# Side-chain changes in a minibinder against a Microvirga serralysin-like domain

The surface covered by the binder is built from β-strands and their connecting loops. Valine, leucine and phenylalanine side chains form a hydrophobic patch, with polar and charged residues nearby. It belongs to a peptidase M10 serralysin C-terminal domain-containing protein from Microvirga, and the sequence used may be a single domain of that protein.

Target sequence: MGRITPKSDGTAKGTSGADTIIGSSLSNVFAGMGGSDSLRGGGGVDLIDGGSGNDRIYGDSGNDALAGGLGRDTLYGGSGSDFFAFDVKPTNSTADTIADFSVKYDTIILDKSIFKVAATSEGIMSSGAFWRGSKAHDADDRIIYDKSAGVLYYDPDGTGAKAAIQFAKLSKNLALTYKDFLIF

The binder is a helical protein of 65 residues that meets this surface mainly through its first and third helices.

Starting design: MRSEKHLKQIKEFVDVLIKVYSRRSEEKLKIAEEAKKELESDSDDFSEVFEEVVKKILDLVRNLP

This is the structural model for those sequences.
């Protein structure tokens, strides 16, 4: 579709076509819907869902929550402490990219109906479910970060027979730990 | 500490949705306000509270009128 200007309350809803939505310094809520969209929150606390299609999403400044949705999306948290939500079944061909993930400030949030990952009573991924390596090292691993490739895998059964599925690409060599993940 | 920061951030997201829906839909405003009350509850199972609240946030964003 084209450029969509947010309403005075900071909201914008895209179309089924490719849309560009650029927010302000105020908090925004965007739903891109269909098409390959370009969504930029600007300042403030922004909540952005790409919808379907291959979207590019920028939180910019502030503490933002970004969901790519369906398709192969590229997400930039920007400055501030940002949440990246994954609530769609992953495939190796639709892995999202989080281009600027900061282990100090940012958090990945995984839908437990899709990512069967053990969590603590505080919702943080259990340490036994996380592994840094090229593949699962035991039957309890579920989320695997290959730091040399910059890739996150979901492995439904760890060292079992089911293949790991790439769901995100991050920077290489991040000091990523289980504490960077919330399970919802 | 990390949990407290996450709770504060999730509350910020809910507050944005309360503001958005305050002039739009009594029904959806009620959902956002319930989410805020759940975050402030004395529940012993914070993971279930976070699950419920995050699902409400996603639904309210995704179904923006």
């Amino acid at each position: 579709m084209g450029r969509i200007t947010p309403k005075s309350d900071g909201t914008a809803k895209g179309t089924s076509g490719a849309d560009t939505i650029i927010g302000s310094s105020l908090s925004n809520v965007f739903a891109g819907m269909g098409g390959s969209d370009s969504l930029r929150g600007g300042g403030g606390v922004d909540l952005i869902d790409g919808g379907s299609g291959n979207d590019r999403i920028y939180g910019d400044s502030g503490n933002d929550a970004l969901a790519g949705g369906l398709g192969r999306d590229t997400l930039y948290g920007g400055s501030g402490s940002d949440f990246f939500a994954f609530d769609v079944k992953p495939t190796n061909s639709t892995a999202d990219t989080i281009a600027d993930f900061s282990v100090k400030y940012d958090t990945i949030i995984l839908d437990k109906s899709i990512f069967k990952v053990a969590a603590t009573s505080e919702g943080i991924m259990s340490s036994g479910a996380f592994w840094r390596g090229s593949k699962a090292h035991d039957a309890d691993d579920r989320i695997i970060y290959d730091k040399s490739a910059g890739v996150l895998y979901y492995d439904p059964d760890g060292t079992g027979a089911k293949a790991a599925i790439q769901f995100a690409k991050l920077s290489k060599n991040l000091a990523l730990t289980y504490k960077d993940f919330l399970i919802f | 500490m990390r949990s407290e920061k996450h709770l504060k951030q999730i509350k910020e997201f809910v507050d944005v949705l309360i503001k958005v829906y305050s002039r739009r839909s009594e029904e959806k405003l009620k959902i956002a306000e319930e989410a805020k009350k759940e975050l402030e509850s004395d529940s012993d199972d914070f993971s279930e509270v976070f699950e419920e609240v995050v699902k409400k946030i996603l639904d309210l964003v995704r179904n923006l009128p």

All structures and binding effects described here are predicted by computation, and none is measured in a laboratory. Each mutant makes one change to the current lead, the best design so far, and is compared with it. The starting design is the first lead.

## p.Arg62Lys

With p.Arg62Lys, in the binder's third helix, predicted binding is about the same. Arg62 rests against target Asp49 and forms salt bridges with it and with target Asp87. Lysine gives up the packing but keeps the bridges, which suggests that charge matters more here than exact shape. The current lead keeps arginine.

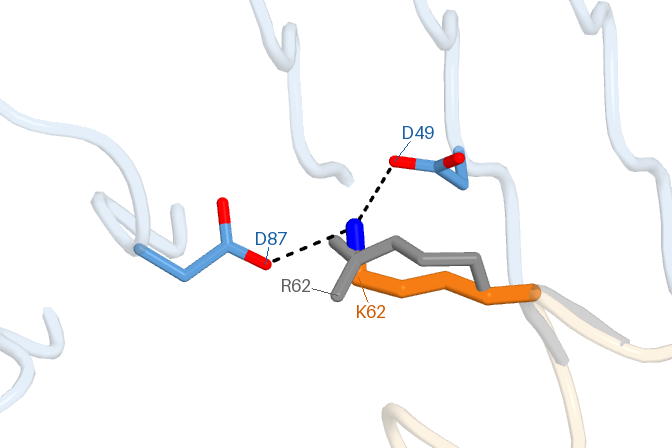
Close-up of p.Arg62Lys, with the old side chain in gray, the new one in orange, and target Asp49 and Asp87 in blue. Each close-up shows one of several predicted models, with close polar atoms joined by dashes; the description keeps to bonds found in a majority of the models.

## p.Arg62Gln

Predicted affinity falls sharply when p.Arg62Gln puts a neutral amide at the same position. Glutamine hydrogen-bonds to target Asp49 but cannot form salt bridges, the likely reason for the drop. Elsewhere, binder Val16 loses contact with target Leu47, and binder Leu58 with target Phe184.

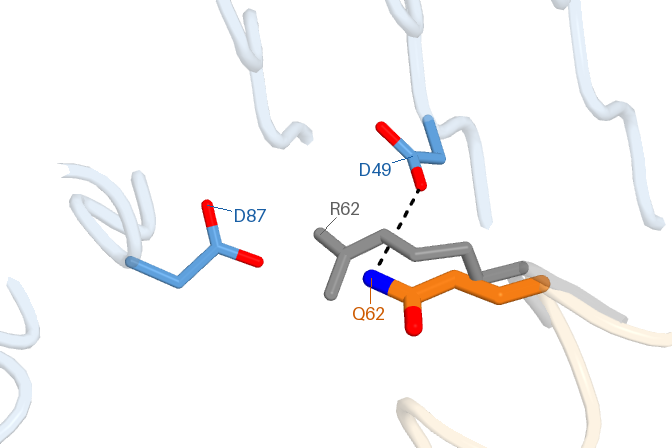
The p.Arg62Gln change beside target Asp49 and Asp87.

## p.Ser47Thr

The p.Ser47Thr mutant, also in the third helix, underperforms the current lead in silico. Ser47 touches target Ser121, and their backbones share a hydrogen bond. Threonine still touches Ser121 but bonds to the backbone of target Thr120 instead. Its extra methyl group may disturb the fit against this loop.

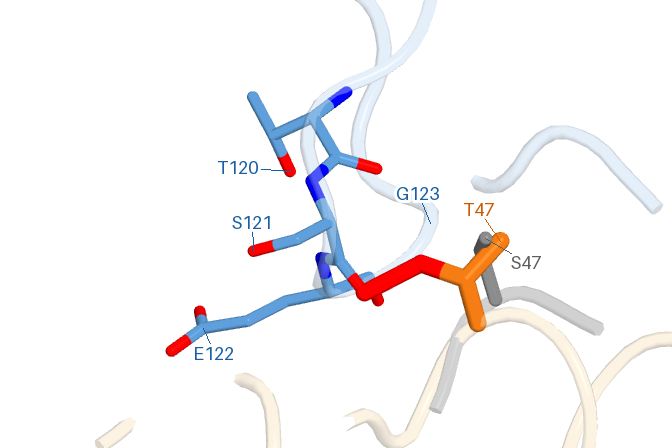
The p.Ser47Thr change and the target loop from Thr120 to Gly123.

## p.Glu12Thr

In the first helix, p.Glu12Thr makes predicted binding much weaker. Glu12 lies against target Val45 and hydrogen-bonds to target Asn63. Threonine retains only the Val45 contact, probably because it is too short to reach the asparagine.

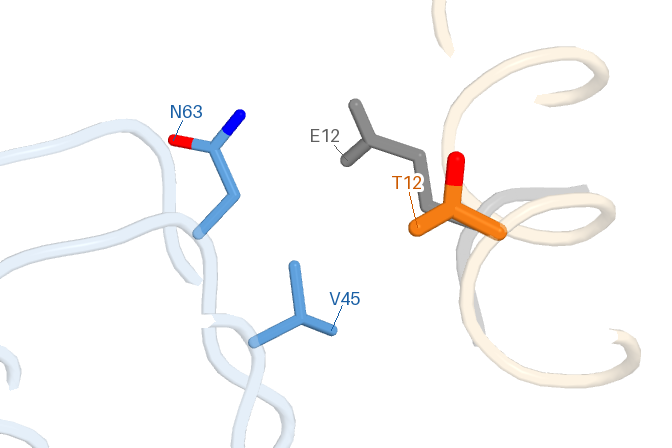
Target Val45 and Asn63 alongside p.Glu12Thr.

## p.His6Phe

Another first-helix mutant, p.His6Phe, underperforms by a wide margin in silico. His6 nestles among target Phe83, Thr107 and Leu182 and hydrogen-bonds to Thr107. Phenylalanine keeps Phe83 and Leu182 but trades Thr107 for target Phe184. Binder Glu12 also loses its packing against target Val45, as does binder Leu58 against Phe184, so the larger, nonpolar ring may unsettle the wider interface.

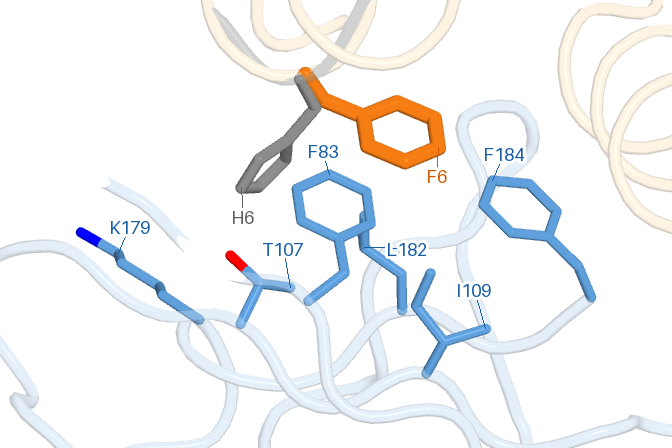
The p.His6Phe change among target residues including Phe83, Thr107, Leu182 and Phe184.

## p.Glu51Asp

Shortening a third-helix acid with p.Glu51Asp leaves predicted affinity essentially unchanged. Glu51 touches target Lys112 and Phe184 and forms a salt bridge with the lysine. Aspartate preserves the bridge and the Phe184 contact, so the packing against Lys112 appears dispensable. The current lead retains glutamate.

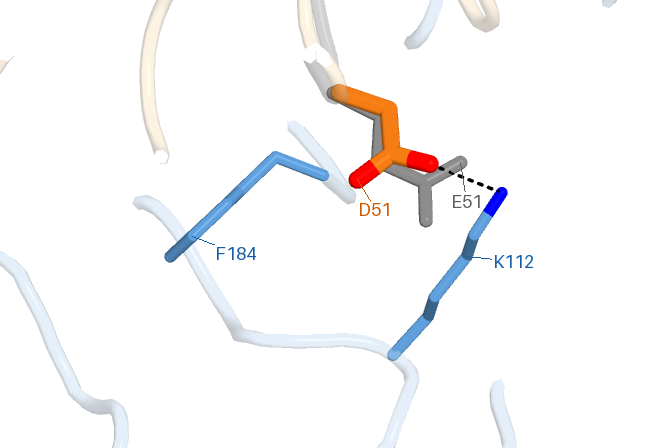
The p.Glu51Asp change with target Lys112 and Phe184.

## p.Asp45Thr

Predicted binding is weaker with p.Asp45Thr, in the loop before the third helix. Old and new residues alike only graze target Ser121. Farther away, binder Met1 gains contact with target Glu122, and binder Phe50 with target Phe83 and Ile183, while binder His6 stops packing against target Thr107. These contacts do not clearly explain the result.

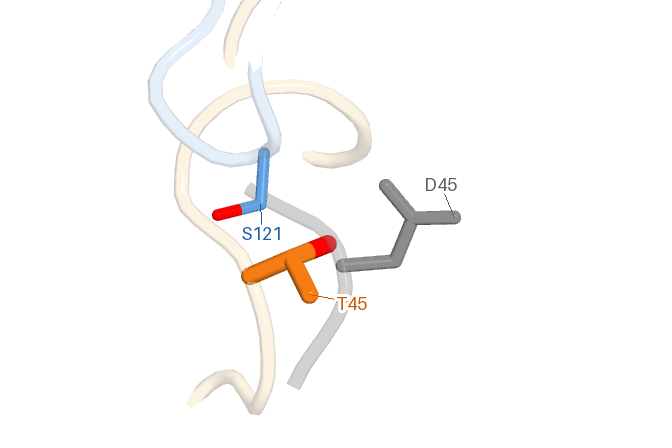
The p.Asp45Thr change near target Ser121.

## p.Glu12Phe

With p.Glu12Phe, in the first helix, predicted affinity falls steeply. The mutant cannot be placed reliably on the target, so its contacts are unknown. A phenylalanine side chain cannot reproduce glutamate's hydrogen bond to target Asn63. Taken with the threonine mutant, this suggests that the position needs both reach and a polar tip.

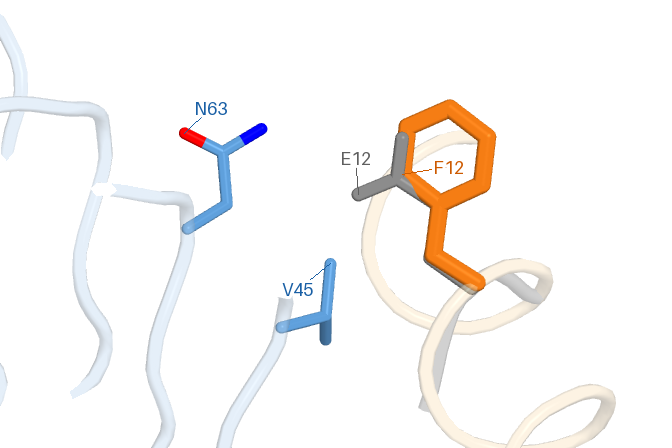
The p.Glu12Phe change with target Val45 and Asn63.

## p.Val16Ala

Trimming a first-helix side chain with p.Val16Ala gives far weaker predicted binding. Val16 sits against target Ser27, Val45 and Leu47, whereas the alanine mutant yields no trustworthy bound structure. A lone methyl group plausibly covers too little of this largely hydrophobic patch.

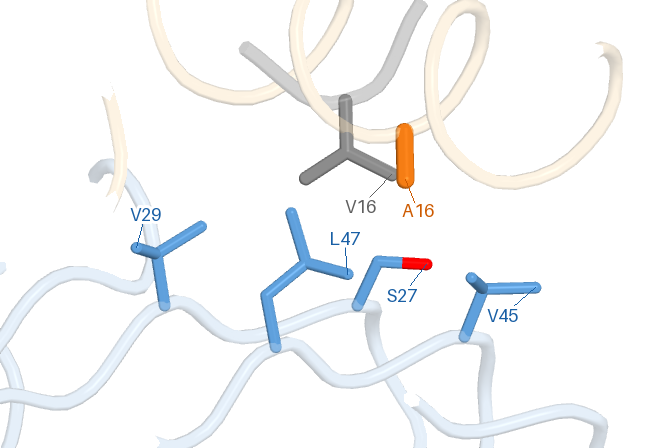
Target Ser27, Val29, Val45 and Leu47 around p.Val16Ala.

## p.His6Thr

The first-helix mutant p.His6Thr underperforms in silico. Threonine keeps histidine's contacts with target Phe83 and Leu182 but loses Thr107, and binder Ser3 no longer rests on target Glu122. Since neither a nonpolar ring nor a small polar side chain matches histidine, its combination of size and polarity may be what suits this site.

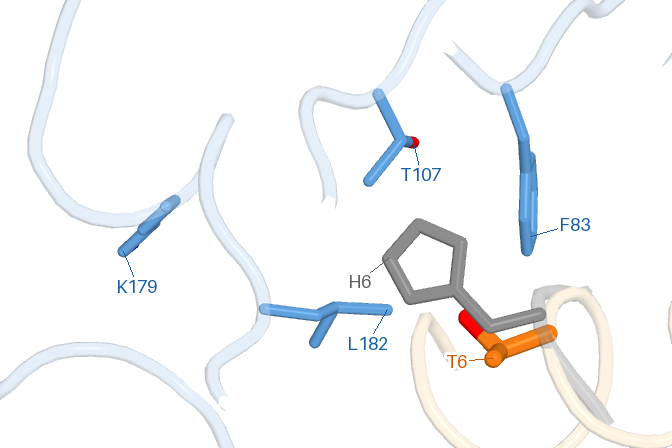
The p.His6Thr change with target Phe83, Thr107, Lys179 and Leu182.

## p.Arg62Tyr

Predicted binding is much weaker when p.Arg62Tyr brings an aromatic ring into the third helix. The modelled complex is too uncertain to interpret, but neutral tyrosine cannot replace arginine's salt bridges to target Asp49 and Asp87. Of the replacements here, only lysine holds level, consistent with a need for positive charge.

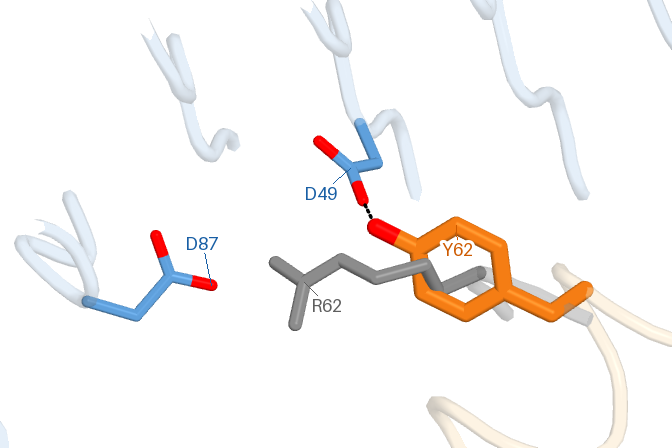
Target Asp49 and Asp87 alongside p.Arg62Tyr.

## p.Gln9Glu

Turning a first-helix amide into an acid, p.Gln9Glu makes predicted affinity fall. Gln9 touches target Phe83 and hydrogen-bonds to the backbone of target Ser81. Glutamate keeps the Phe83 contact but loses the bond, perhaps because a carboxylate has no hydrogen to donate. Packing between binder His6 and target Thr107 also disappears.

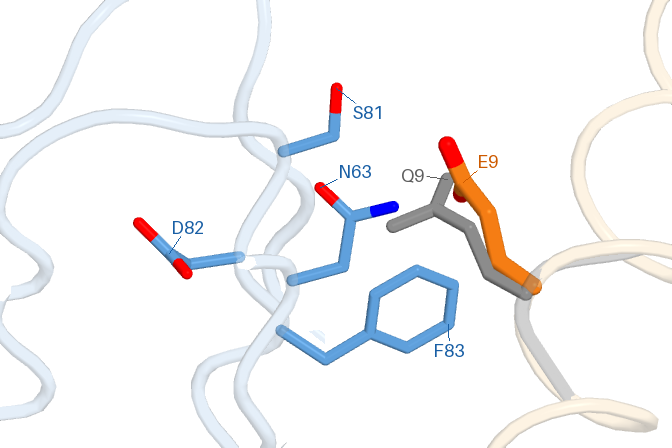
The p.Gln9Glu change near target Asn63, Ser81, Asp82 and Phe83.

## p.Val61Lys

Near the end of the third helix, p.Val61Lys greatly underperforms in silico. Val61 covers target Val29 and Leu47, while no dependable binding arrangement emerges for the mutant. Burying a charge against these hydrophobic residues would probably be costly. The starting design remains the current lead.

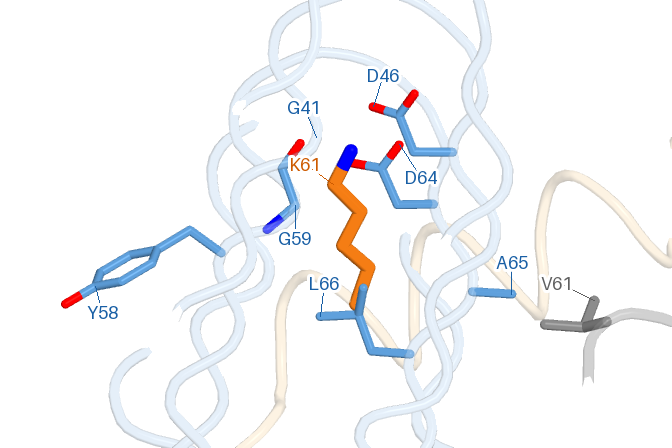
The p.Val61Lys mutant laid onto the earlier design's pose, with target residues including Asp46, Tyr58 and Asp64.

## p.Val54Ile

Predicted affinity rises with p.Val54Ile, in the middle of the third helix. Val54 touches target Phe184, and isoleucine, larger by one carbon, also reaches target Ile109. It probably fills the hydrophobic space more completely. Binder Ser3 also gains a hydrogen bond to the backbone of target Glu122. This mutant becomes the current lead.

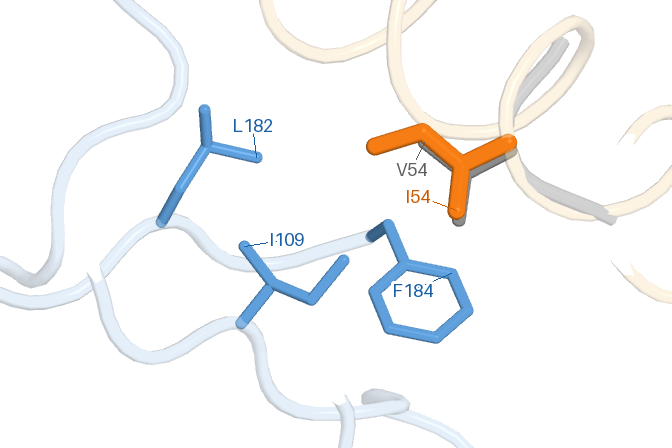
The p.Val54Ile change with target Ile109, Leu182 and Phe184.

## p.Ser3Val

Adding p.Ser3Val, near the start of the first helix, gives a mutant that outperforms the Ile54 lead in silico. Ser3 rests against target Glu122 and hydrogen-bonds to it, including to its backbone. Valine keeps only the packing. Binder His6 also loses its hydrogen bond to target Thr107, and binder Ser47 its packing against target Ser121.

These losses do not explain the gain, although exposed hydrogen bonds often contribute little because water competes for them. The result also suggests that the Thr107 bond alone does not account for the preference for His6. The change is carried forward.

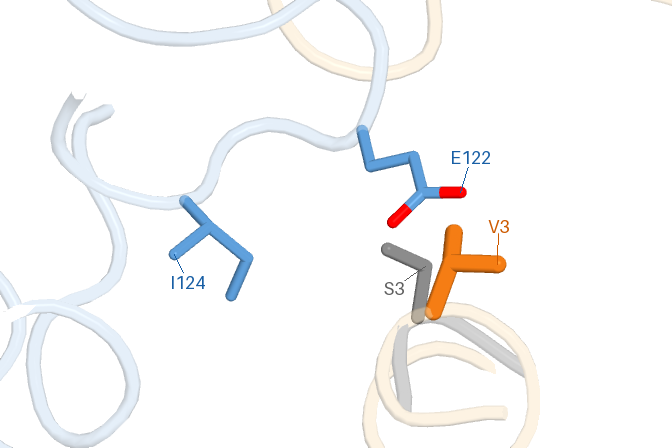
The p.Ser3Val change beside target Glu122 and Ile124.

## The design with p.Ser3Val and p.Val54Ile

The best design overall carries p.Ser3Val and p.Val54Ile. Its predicted binding is much stronger than that of the starting design, and its interface is modelled with confidence.

Final design: MRVEKHLKQIKEFVDVLIKVYSRRSEEKLKIAEEAKKELESDSDDFSEVFEEVIKKILDLVRNLP

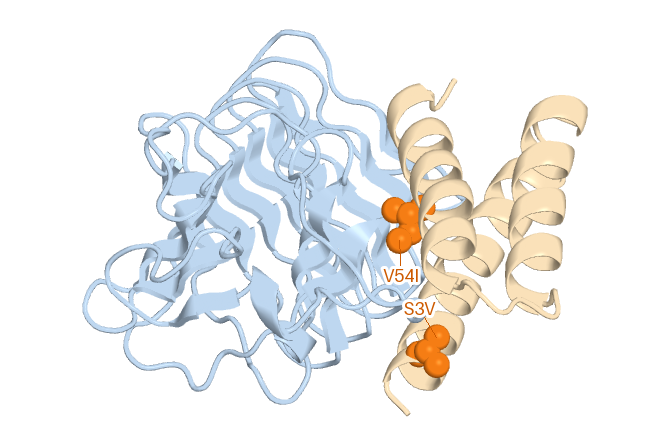
The whole final complex, with the target in pale blue, the binder in pale orange, and binder Val3 and Ile54 as orange spheres.

## What this target wants from a binder

The predictions favor hydrophobic side chains that fit closely over the target's strands. Binder Val16 and Val61 cover the patch around target Leu47, and isoleucine at binder position 54 spans target Ile109 and Phe184. Binder Phe13, Leu17 and Leu58 also lie on this surface, although no mutant tests them. At binder position 3, against target Glu122, valine is preferred to serine when Ile54 is present.

Among the polar contacts, the predictions favor a positive charge at binder position 62, either arginine or lysine, facing target Asp49 and Asp87. Either acid serves at binder position 51, opposite target Lys112. They also favor keeping binder His6 against target Phe83 and Leu182, and binder Gln9, Glu12 and Ser47 hydrogen-bonded to target Ser81, Asn63 and Ser121, respectively.

The binder changes that the predictions disfavor are removing the charge at position 62, adding a positive one at 61, shrinking Val16, making Gln9 acidic, and replacing His6 or Glu12 with threonine or phenylalanine. Threonine is also disfavored at positions 45 and 47, beside the target's Ser121 loop.